A binder to this site on UPF0122 protein CJ205_06865, from Dolosicoccus paucivorans, faced a mixed chemical problem. The helical surface set hydrophobic side chains among charged and polar ones, and covering the former risked stripping water from the latter.

Target sequence: MKDSEVASVSLEKMVRLNQLYSFYASLLTDRQREIFRMYYAEDFSLGEIAETIGISRQGVRDSLKRSEEALEHYETHLQLSKRRSRRQMILSDMEDLITDDSPLYPLIKQLHQMDVE

Starting antibody Fv: VH: EVQLQESGPSLVKPSQTLSLTCSVTGDSVTSNYWSWIRKFPGNKLEYMGYINYNGDIYYHPSLKSRISITRDTSKNQYYLQLNSVTTEDTATYYCARMHKPYWGQGTSVTVSS VL: DIVLTQSPATLSVTPGDSVSLSCRASQSVLLLLHWYQQKSHESPRLLIKYIKIRESGIPSRFSGSGSGTDFTLSINSVETEDFGMYFCQQRFEDPFTFGGGTKLEIK

In silico complex, binder last:
């Protein structure tokens, strides 16, 4: 259970961490990915994860903290999320500059699709 | 046809959280880029941040520690939350679409004890 | 941060005059420079996007020019409805920034 104040901060953090996870999941350990997915994708509580994994609630909390720090560390150095955001803005500006009839339009859409996956 | 409208309190006390809603009709908040901009006394404009069609979020670096932009696609609304406000946050707040822009009428917010 | 310096701060003119408003960027913004108008008690309105492209519905007396770091908004034969604030904006680099504005007022 989360109150509205915690839920608001958690939602912003959840969106960002899921974006970073989509880029850097393979750089986390197997245990880190498992705990991250249970908490952020499957909505398990810390207690439920602790019971399932067989570690303490503090151990789950520590694993999540280390994963969050690792994801932010990778993004600080590699900037894949920031560069995708910049590419998306550039593509949106290009769409704003051209007409729907432009032979560039389908190519721009193809570039958009590359970043959605 | 596209219309944006800001709503929220006109007076907020220092150290509290400012919460504003932008209601959008005529377009979806899951398209384009949806911005918050504020105009201070003295006619200075500040671009506060956006949320885009992918849910990507941008915040002005000076606000990053206390700003949140979110959306509710079922209500076709997006939101600004600004924590720990001071009198320096007194401004007119606008919501706006970025490409082929439409702006809300603006909402005046005063931060005062 | 990219600083946009607008000059003059105030420009007093008679309707019918032609004017030029300057916006200078602290570094290149490529073509990602836009011009807004804001009249009293109204929201900003986009006039010119990408240096020189007029937004739909904007009268042809408004034009934009420049490149790199130096940009100009020109108004040929100012009309009474044109008085108000004018801002340039860049969206090339974080944070996106506005100029300090030029007030166009009646002499």
């Amino acid at each position: 259970m989360k109150d509205s104040e915690v839920a608001s901060v958690s939602l912003e953090k959840m969106v960002r961490l899921n974006q970073l996870y989509s880029f850097y999941a393979s750089l986390l350990t197997d245990r880190q990915r498992e705990i991250f997915r249970m908490y952020y994708a499957e909505d398990f509580s810390l207690g439920e994860i602790a019971e399932t994994i067989g570690i303490s609630r503090q151990g789950v909390r520590d694993s999540l903290k280390r994963s969050e720090e690792a994801l932010e560390h990778y993004e600080t150095h590699l900037q894949l999320s920031k560069r995708r955001s910049r590419r998306q803005m550039i593509l949106s500006d290009m769409e704003d500059l051209i007409t729907d009839d432009s032979p560039l339009y389908p190519l721009i859409k193809q570039l958009h699709q590359m970043d959605v996956e | 046809e596209v219309q944006l409208q800001e709503s929220g309190p006109s007076l907020v006390k220092p150290s509290q959280t400012l919460s504003l809603t932008c209601s959008v009709t005529g377009d979806s908040v899951t398209s384009n880029y949806w911005s918050w901009i504020r105009k201070f006394p003295g006619n200075k404009l500040e671009y506060m941040g956006y949320i885009n069609y992918n849910g990507d979020i941008y915040y002005h670096p000076s606000l990053k520690s206390r700003i949140s932009i979110t959306r509710d696609t079922s209500k076709n609304q997006y939101y600004l939350q600004l924590n720990s406000v001071t009198t320096e946050d007194t401004a007119t707040y606008y919501c706006a679409r970025m490409h082929k822009p439409y702006w809300g009428q603006g909402t005046s917010v005063t931060v005062s004890s | 941060d990219i600083v946009l310096t607008q000059s003059p701060a105030t420009l007093s003119v008679t309707p019918g005059d032609s004017v030029s408003l300057s916006c200078r960027a602290s570094q290149s913004v490529l073509l990602l420079l836009h011009w807004y108008q804001q009249k009293s008690h109204e929201s900003p309105r986009l006039l010119i996007k990408y240096i020189k492209i007029r937004e739909s519905g904007i009268p042809s007396r408004f034009s934009g020019s420049g490149s790199g770091t130096d940009f100009t908004l020109s108004i040929n034969s100012v009309e009474t409805e044109d008085f108000g604030m004018y801002f340039c904006q860049q969206r090339f680099e974080d944070p996106f920034t506005f100029g300090g504005g030029t007030k166009l007022e009646i002499k």

The structures and binding effects described here, however plausible, were computed and never measured. The prefixes H: and L: mark the binder's heavy and light chains, and target residues have no prefix. Numbering runs sequentially along each chain.

In the starting model, H:Y33, H:Y50, H:M98 and L:F96 surrounded M89, while L:K49, L:Y50 and L:R91 met the acidic pair D93 and D96.

Round 1 replaced D with Y at position H:56 and K with R at position H:100, and the prediction flagged an affinity gain. In CDR-H2, H:D56 had hydrogen-bonded to Q19 and formed a salt bridge with R84; tyrosine instead lay against S81, K82 and S85. In CDR-H3, arginine made a salt bridge to D96, which lysine had only grazed. Nearby, H:N52 gained a hydrogen bond to S85, though H:Y53 lost one to H112. Broader packing, the new charge pair or both may have helped. Both replacements were carried forward.

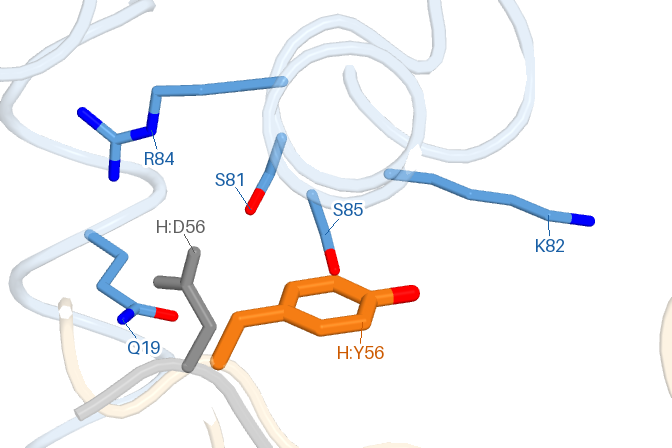
D to Y at position H:56 beside Q19, S81, K82, R84 and S85, with the old side chain gray, the new one orange and target residues blue. These views use one predicted model apiece and draw its polar contacts as dashes; the text follows the consensus of the predictions, so the two can differ.

Bearing Y to W at position L:50 and F to N at position L:96, the round 2 binder was predicted to bind far less strongly than the best design so far. L:Y50, in CDR-L2, had hydrogen-bonded to D93 and D96 and rested against them and L97. L:F96, in CDR-L3, had covered M89. The variant could not be placed reliably, so harm from losing the hydroxyl or the hydrophobic cover remained an inference.

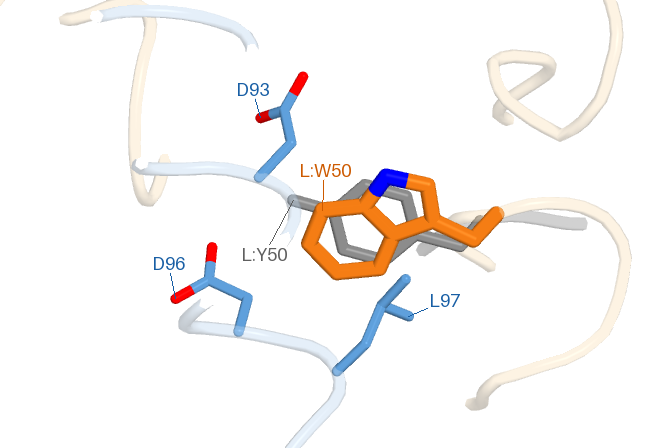
Y to W at position L:50, with D93, D96 and L97.

The thing to know about round 3, Y to F at position H:33 with L to I at position L:31, was that it strengthened the predicted interaction. In CDR-H1, phenylalanine kept the ring against Q88 and M89 but gave up hydrogen bonds to the backbone of S85 and M89. Either side chain at L:31, in CDR-L1, only brushed L97, and H:Y59 regained a contact with E12 lost in round 1. Perhaps the hydroxyl had not repaid the cost of its burial, but the contacts offered no clear explanation. This became the best design so far.

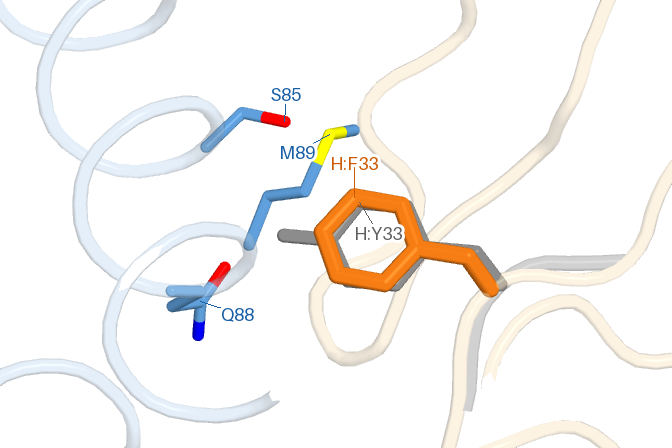
Y to F at position H:33, with S85, Q88 and M89.

Round 4 tried I to W at position L:31 and I to P at position L:53, and registered a predicted affinity loss. Both positions skimmed L97 before and after, and H:Y50 even gained a hydrogen bond to S85, so the contacts did not explain the result. Proline may have strained CDR-L2, or tryptophan may have fitted awkwardly.

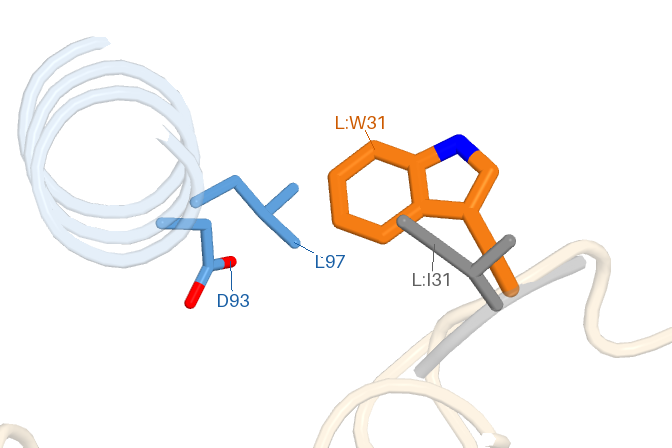
I to W at position L:31, with D93 and L97.

With Y to I at position H:56 and Y to W at position L:50, the round 5 binder was expected to bind much more weakly. No dependable complex emerged. The replacements removed the ring lying along S81, K82 and S85 and the hydroxyl serving D93 and D96. Tryptophan at L:50 was shared with round 2, which cast suspicion on it without isolating it.

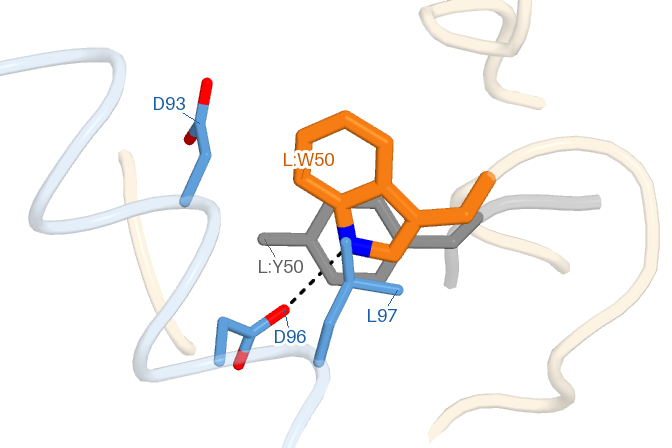
Y to W at position L:50, beside D93, D96 and L97.

The point about round 6, Y to V at position H:50 with N to S at position H:52, was that it greatly weakened the modelled interaction. Valine lost tyrosine's hold on M89, and serine scarcely reached Q88, whereas asparagine had hydrogen-bonded to S85 and Q88. H:F33 also slipped off Q88. These CDR-H2 side chains were probably too short to span the gap.

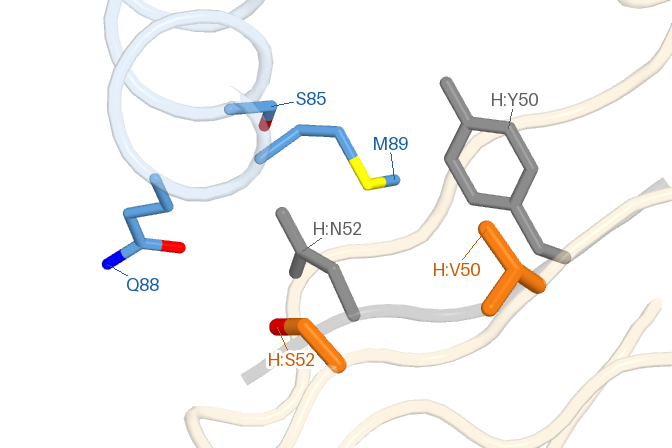
N to S at position H:52 and Y to V at position H:50, with S85, Q88 and M89.

Round 7 introduced R to E at position L:91 and F to L at position L:92, and the prediction signalled a large affinity loss. Arginine's salt bridge with D93 gave way to a carboxylate close to that same acid. L:92 kept its hydrogen bond to R86, which ran through the binder's backbone. Charge repulsion was therefore the likelier cause.

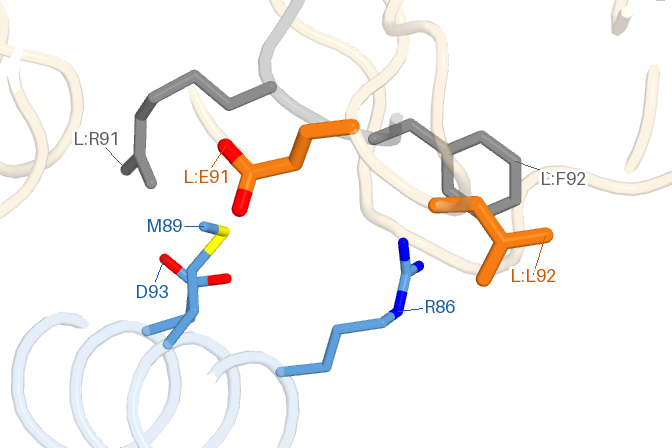
R to E at position L:91 and F to L at position L:92, with R86, M89 and D93.

Carrying F to Y at position H:33 and Y to D at position H:56, the round 8 binder was computed to bind less strongly. Both replacements restored starting residues. H:Y33 recovered its hydrogen bond to the M89 backbone but left Q88, and H:D56 traded packing along the helix for a hydrogen bond to Q19, without its original salt bridge. This suggested that at least one of these positions had contributed to the earlier gains.

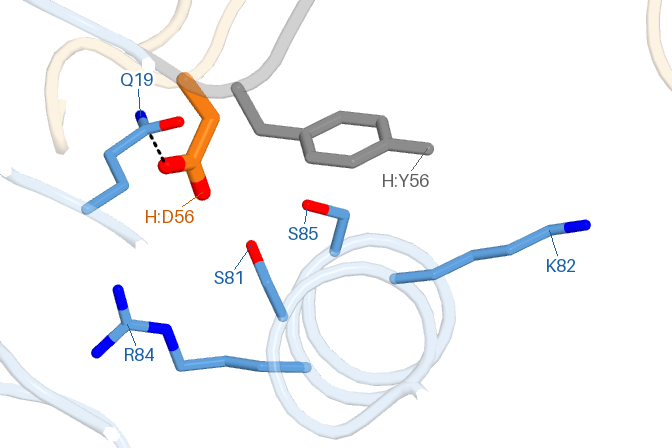
Y to D at position H:56, with Q19, S81, K82, R84 and S85.

What mattered about round 9, G to N at position H:55 with Y to W at position H:59, was that it weakened the predicted interaction. Tryptophan preserved tyrosine's packing and hydrogen bond with E12. Asparagine touched V15 but lost glycine's backbone hydrogen bond to Q19. Glycine permits unusual backbone angles, which this part of CDR-H2 may have needed.

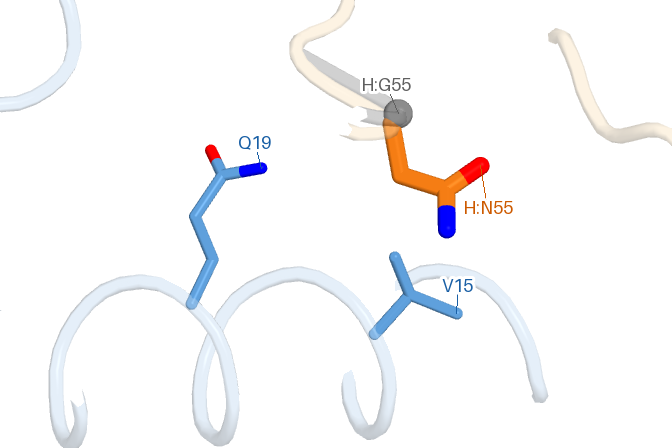
G to N at position H:55, with V15 and Q19.

Round 10 combined Y to N at position H:53 with N to Y at position H:54, and the prediction indicated little change in affinity. H:53 gave up packing against Q88 and H112 and a hydrogen bond to S92. H:N54 had contacted Q19, R84 and Q88; tyrosine there lay against R84, Q88 and V116 and hydrogen-bonded to R84 and the S85 backbone. Moving the ring along the loop apparently balanced losses with gains. The round 3 design stayed in place.

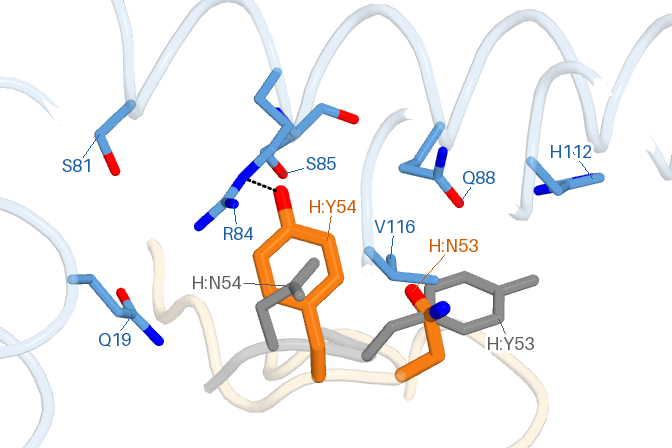
N to Y at position H:54 and Y to N at position H:53, with R84, S85, Q88, H112 and V116.

Bearing N to L at position H:54 and Y to F at position L:50, the round 11 binder was predicted to bind far more weakly. Leucine retained contact with Q19 and R84 but could not hydrogen-bond to Q88. Phenylalanine retained the ring's packing but lost the hydrogen bonds to D93 and D96. Covering polar groups without offering them a partner is costly, and either replacement could have incurred that cost.

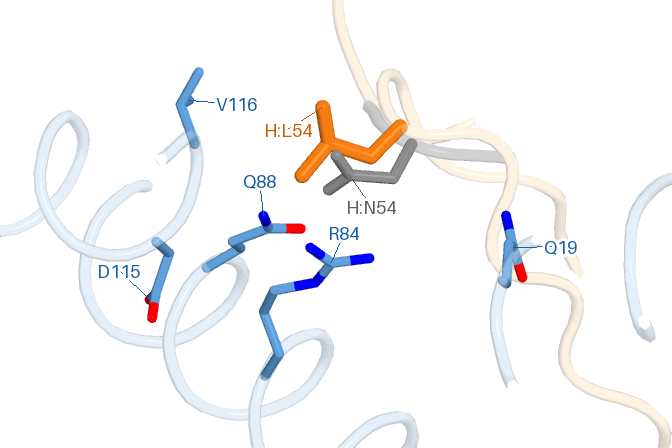
N to L at position H:54, with Q19, R84, Q88, D115 and V116.

The thing to note about round 12, N to L at position H:52 with R to Y at position L:91, was that it sharply weakened the computed interaction. The binding arrangement was too uncertain to read new contacts. Leucine could not reproduce asparagine's hydrogen bonds to S85 and Q88, nor tyrosine the salt bridge to D93, so polar anchoring probably suffered on both chains.

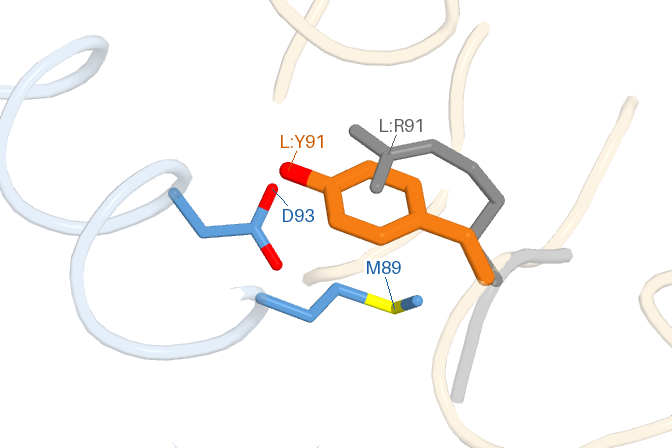
R to Y at position L:91, laid onto the earlier design's pose, with M89 and D93.

Round 13 brought F to N at position H:33 and Y to R at position H:50, and registered a large predicted affinity loss. H:N33 hydrogen-bonded to Q88 but lost the ring's packing against Q88 and M89. Arginine still touched M89, while H:N52 lost its hydrogen bonds. Polar side chains presumably made a poorer enclosure for methionine than aromatic rings had.

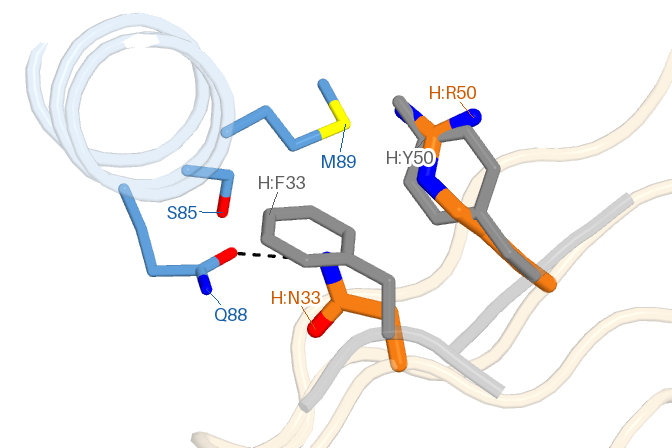
F to N at position H:33 and Y to R at position H:50, with S85, Q88 and M89.

With I to R at position L:53 and R to S at position L:91, the round 14 binder was expected to bind less strongly. L:R53 turned a glancing contact with L97 into packing and a hydrogen bond to its backbone. Serine, however, abandoned the D93 salt bridge and merely brushed R86. The new contacts seemingly could not make up for the lost charge pair.

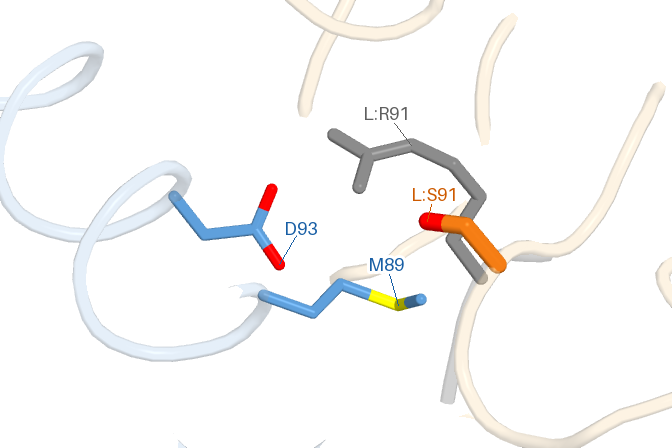
R to S at position L:91, with M89 and D93.

The upshot of round 15, H to M at position H:99 with R to Q at position L:91, was a weaker predicted interaction. In CDR-H3, methionine kept histidine's packing against M89, S92 and D93 but not its hydrogen bond to D93. Glutamine lost the salt bridge and only grazed M89. Both replacements deprived D93 of polar partners, a plausible reason for the decline.

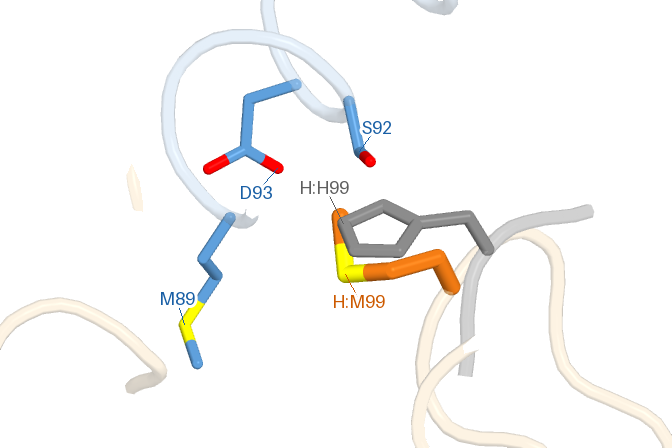
H to M at position H:99, with M89, S92 and D93.

Round 16 paired Y to N at position H:56 with Y to H at position L:50, and the prediction flagged a large affinity loss. The variant found no trustworthy placement. Asparagine offered less surface to S81, K82 and S85, and histidine, though able to donate hydrogen bonds, may have been too short to reach D93 and D96.

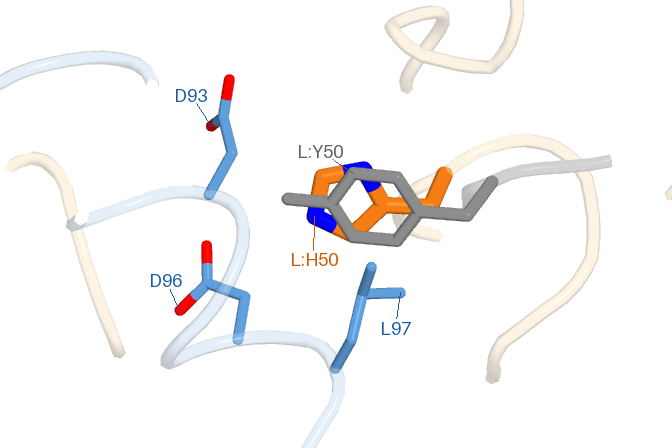
Y to H at position L:50, with D93, D96 and L97.

The best design overall came from round 3. It carried Y to F at position H:33, D to Y at position H:56, K to R at position H:100 and L to I at position L:31. It was predicted to bind far better than the starting Fv, with moderate confidence in the modelled interface.

Final sequence: VH: EVQLQESGPSLVKPSQTLSLTCSVTGDSVTSNFWSWIRKFPGNKLEYMGYINYNGYIYYHPSLKSRISITRDTSKNQYYLQLNSVTTEDTATYYCARMHRPYWGQGTSVTVSS VL: DIVLTQSPATLSVTPGDSVSLSCRASQSVLILLHWYQQKSHESPRLLIKYIKIRESGIPSRFSGSGSGTDFTLSINSVETEDFGMYFCQQRFEDPFTFGGGTKLEIK

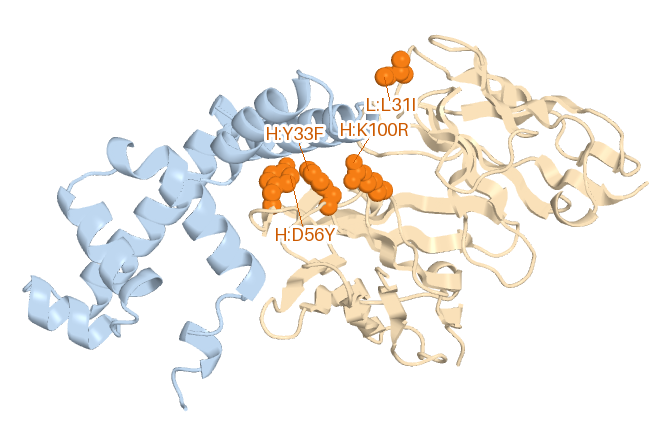
The whole final complex, with the target pale blue, the binder pale orange and side chains that differ from the start as orange spheres.

The predictions favored positive charges and hydrogen-bond donors around the target's acids: L:R91 and H:H99 at D93, H:R100 and L:K49 at D96, and L:Y50 spanning both. They favored a largely aromatic enclosure for M89, formed by H:F33, H:Y50, H:M98 and L:F96. In CDR-H2 they preferred asparagine at H:52, glycine at H:55 and tyrosine at H:56, with a ring accepted at either H:53 or H:54. Because replacements came in pairs, these individual preferences remained inferences. The changes to avoid, on this evidence, were shrinking the rings around M89 or exchanging them for strongly polar side chains, replacing L:Y50, and removing or, especially, reversing the positive charge facing D93.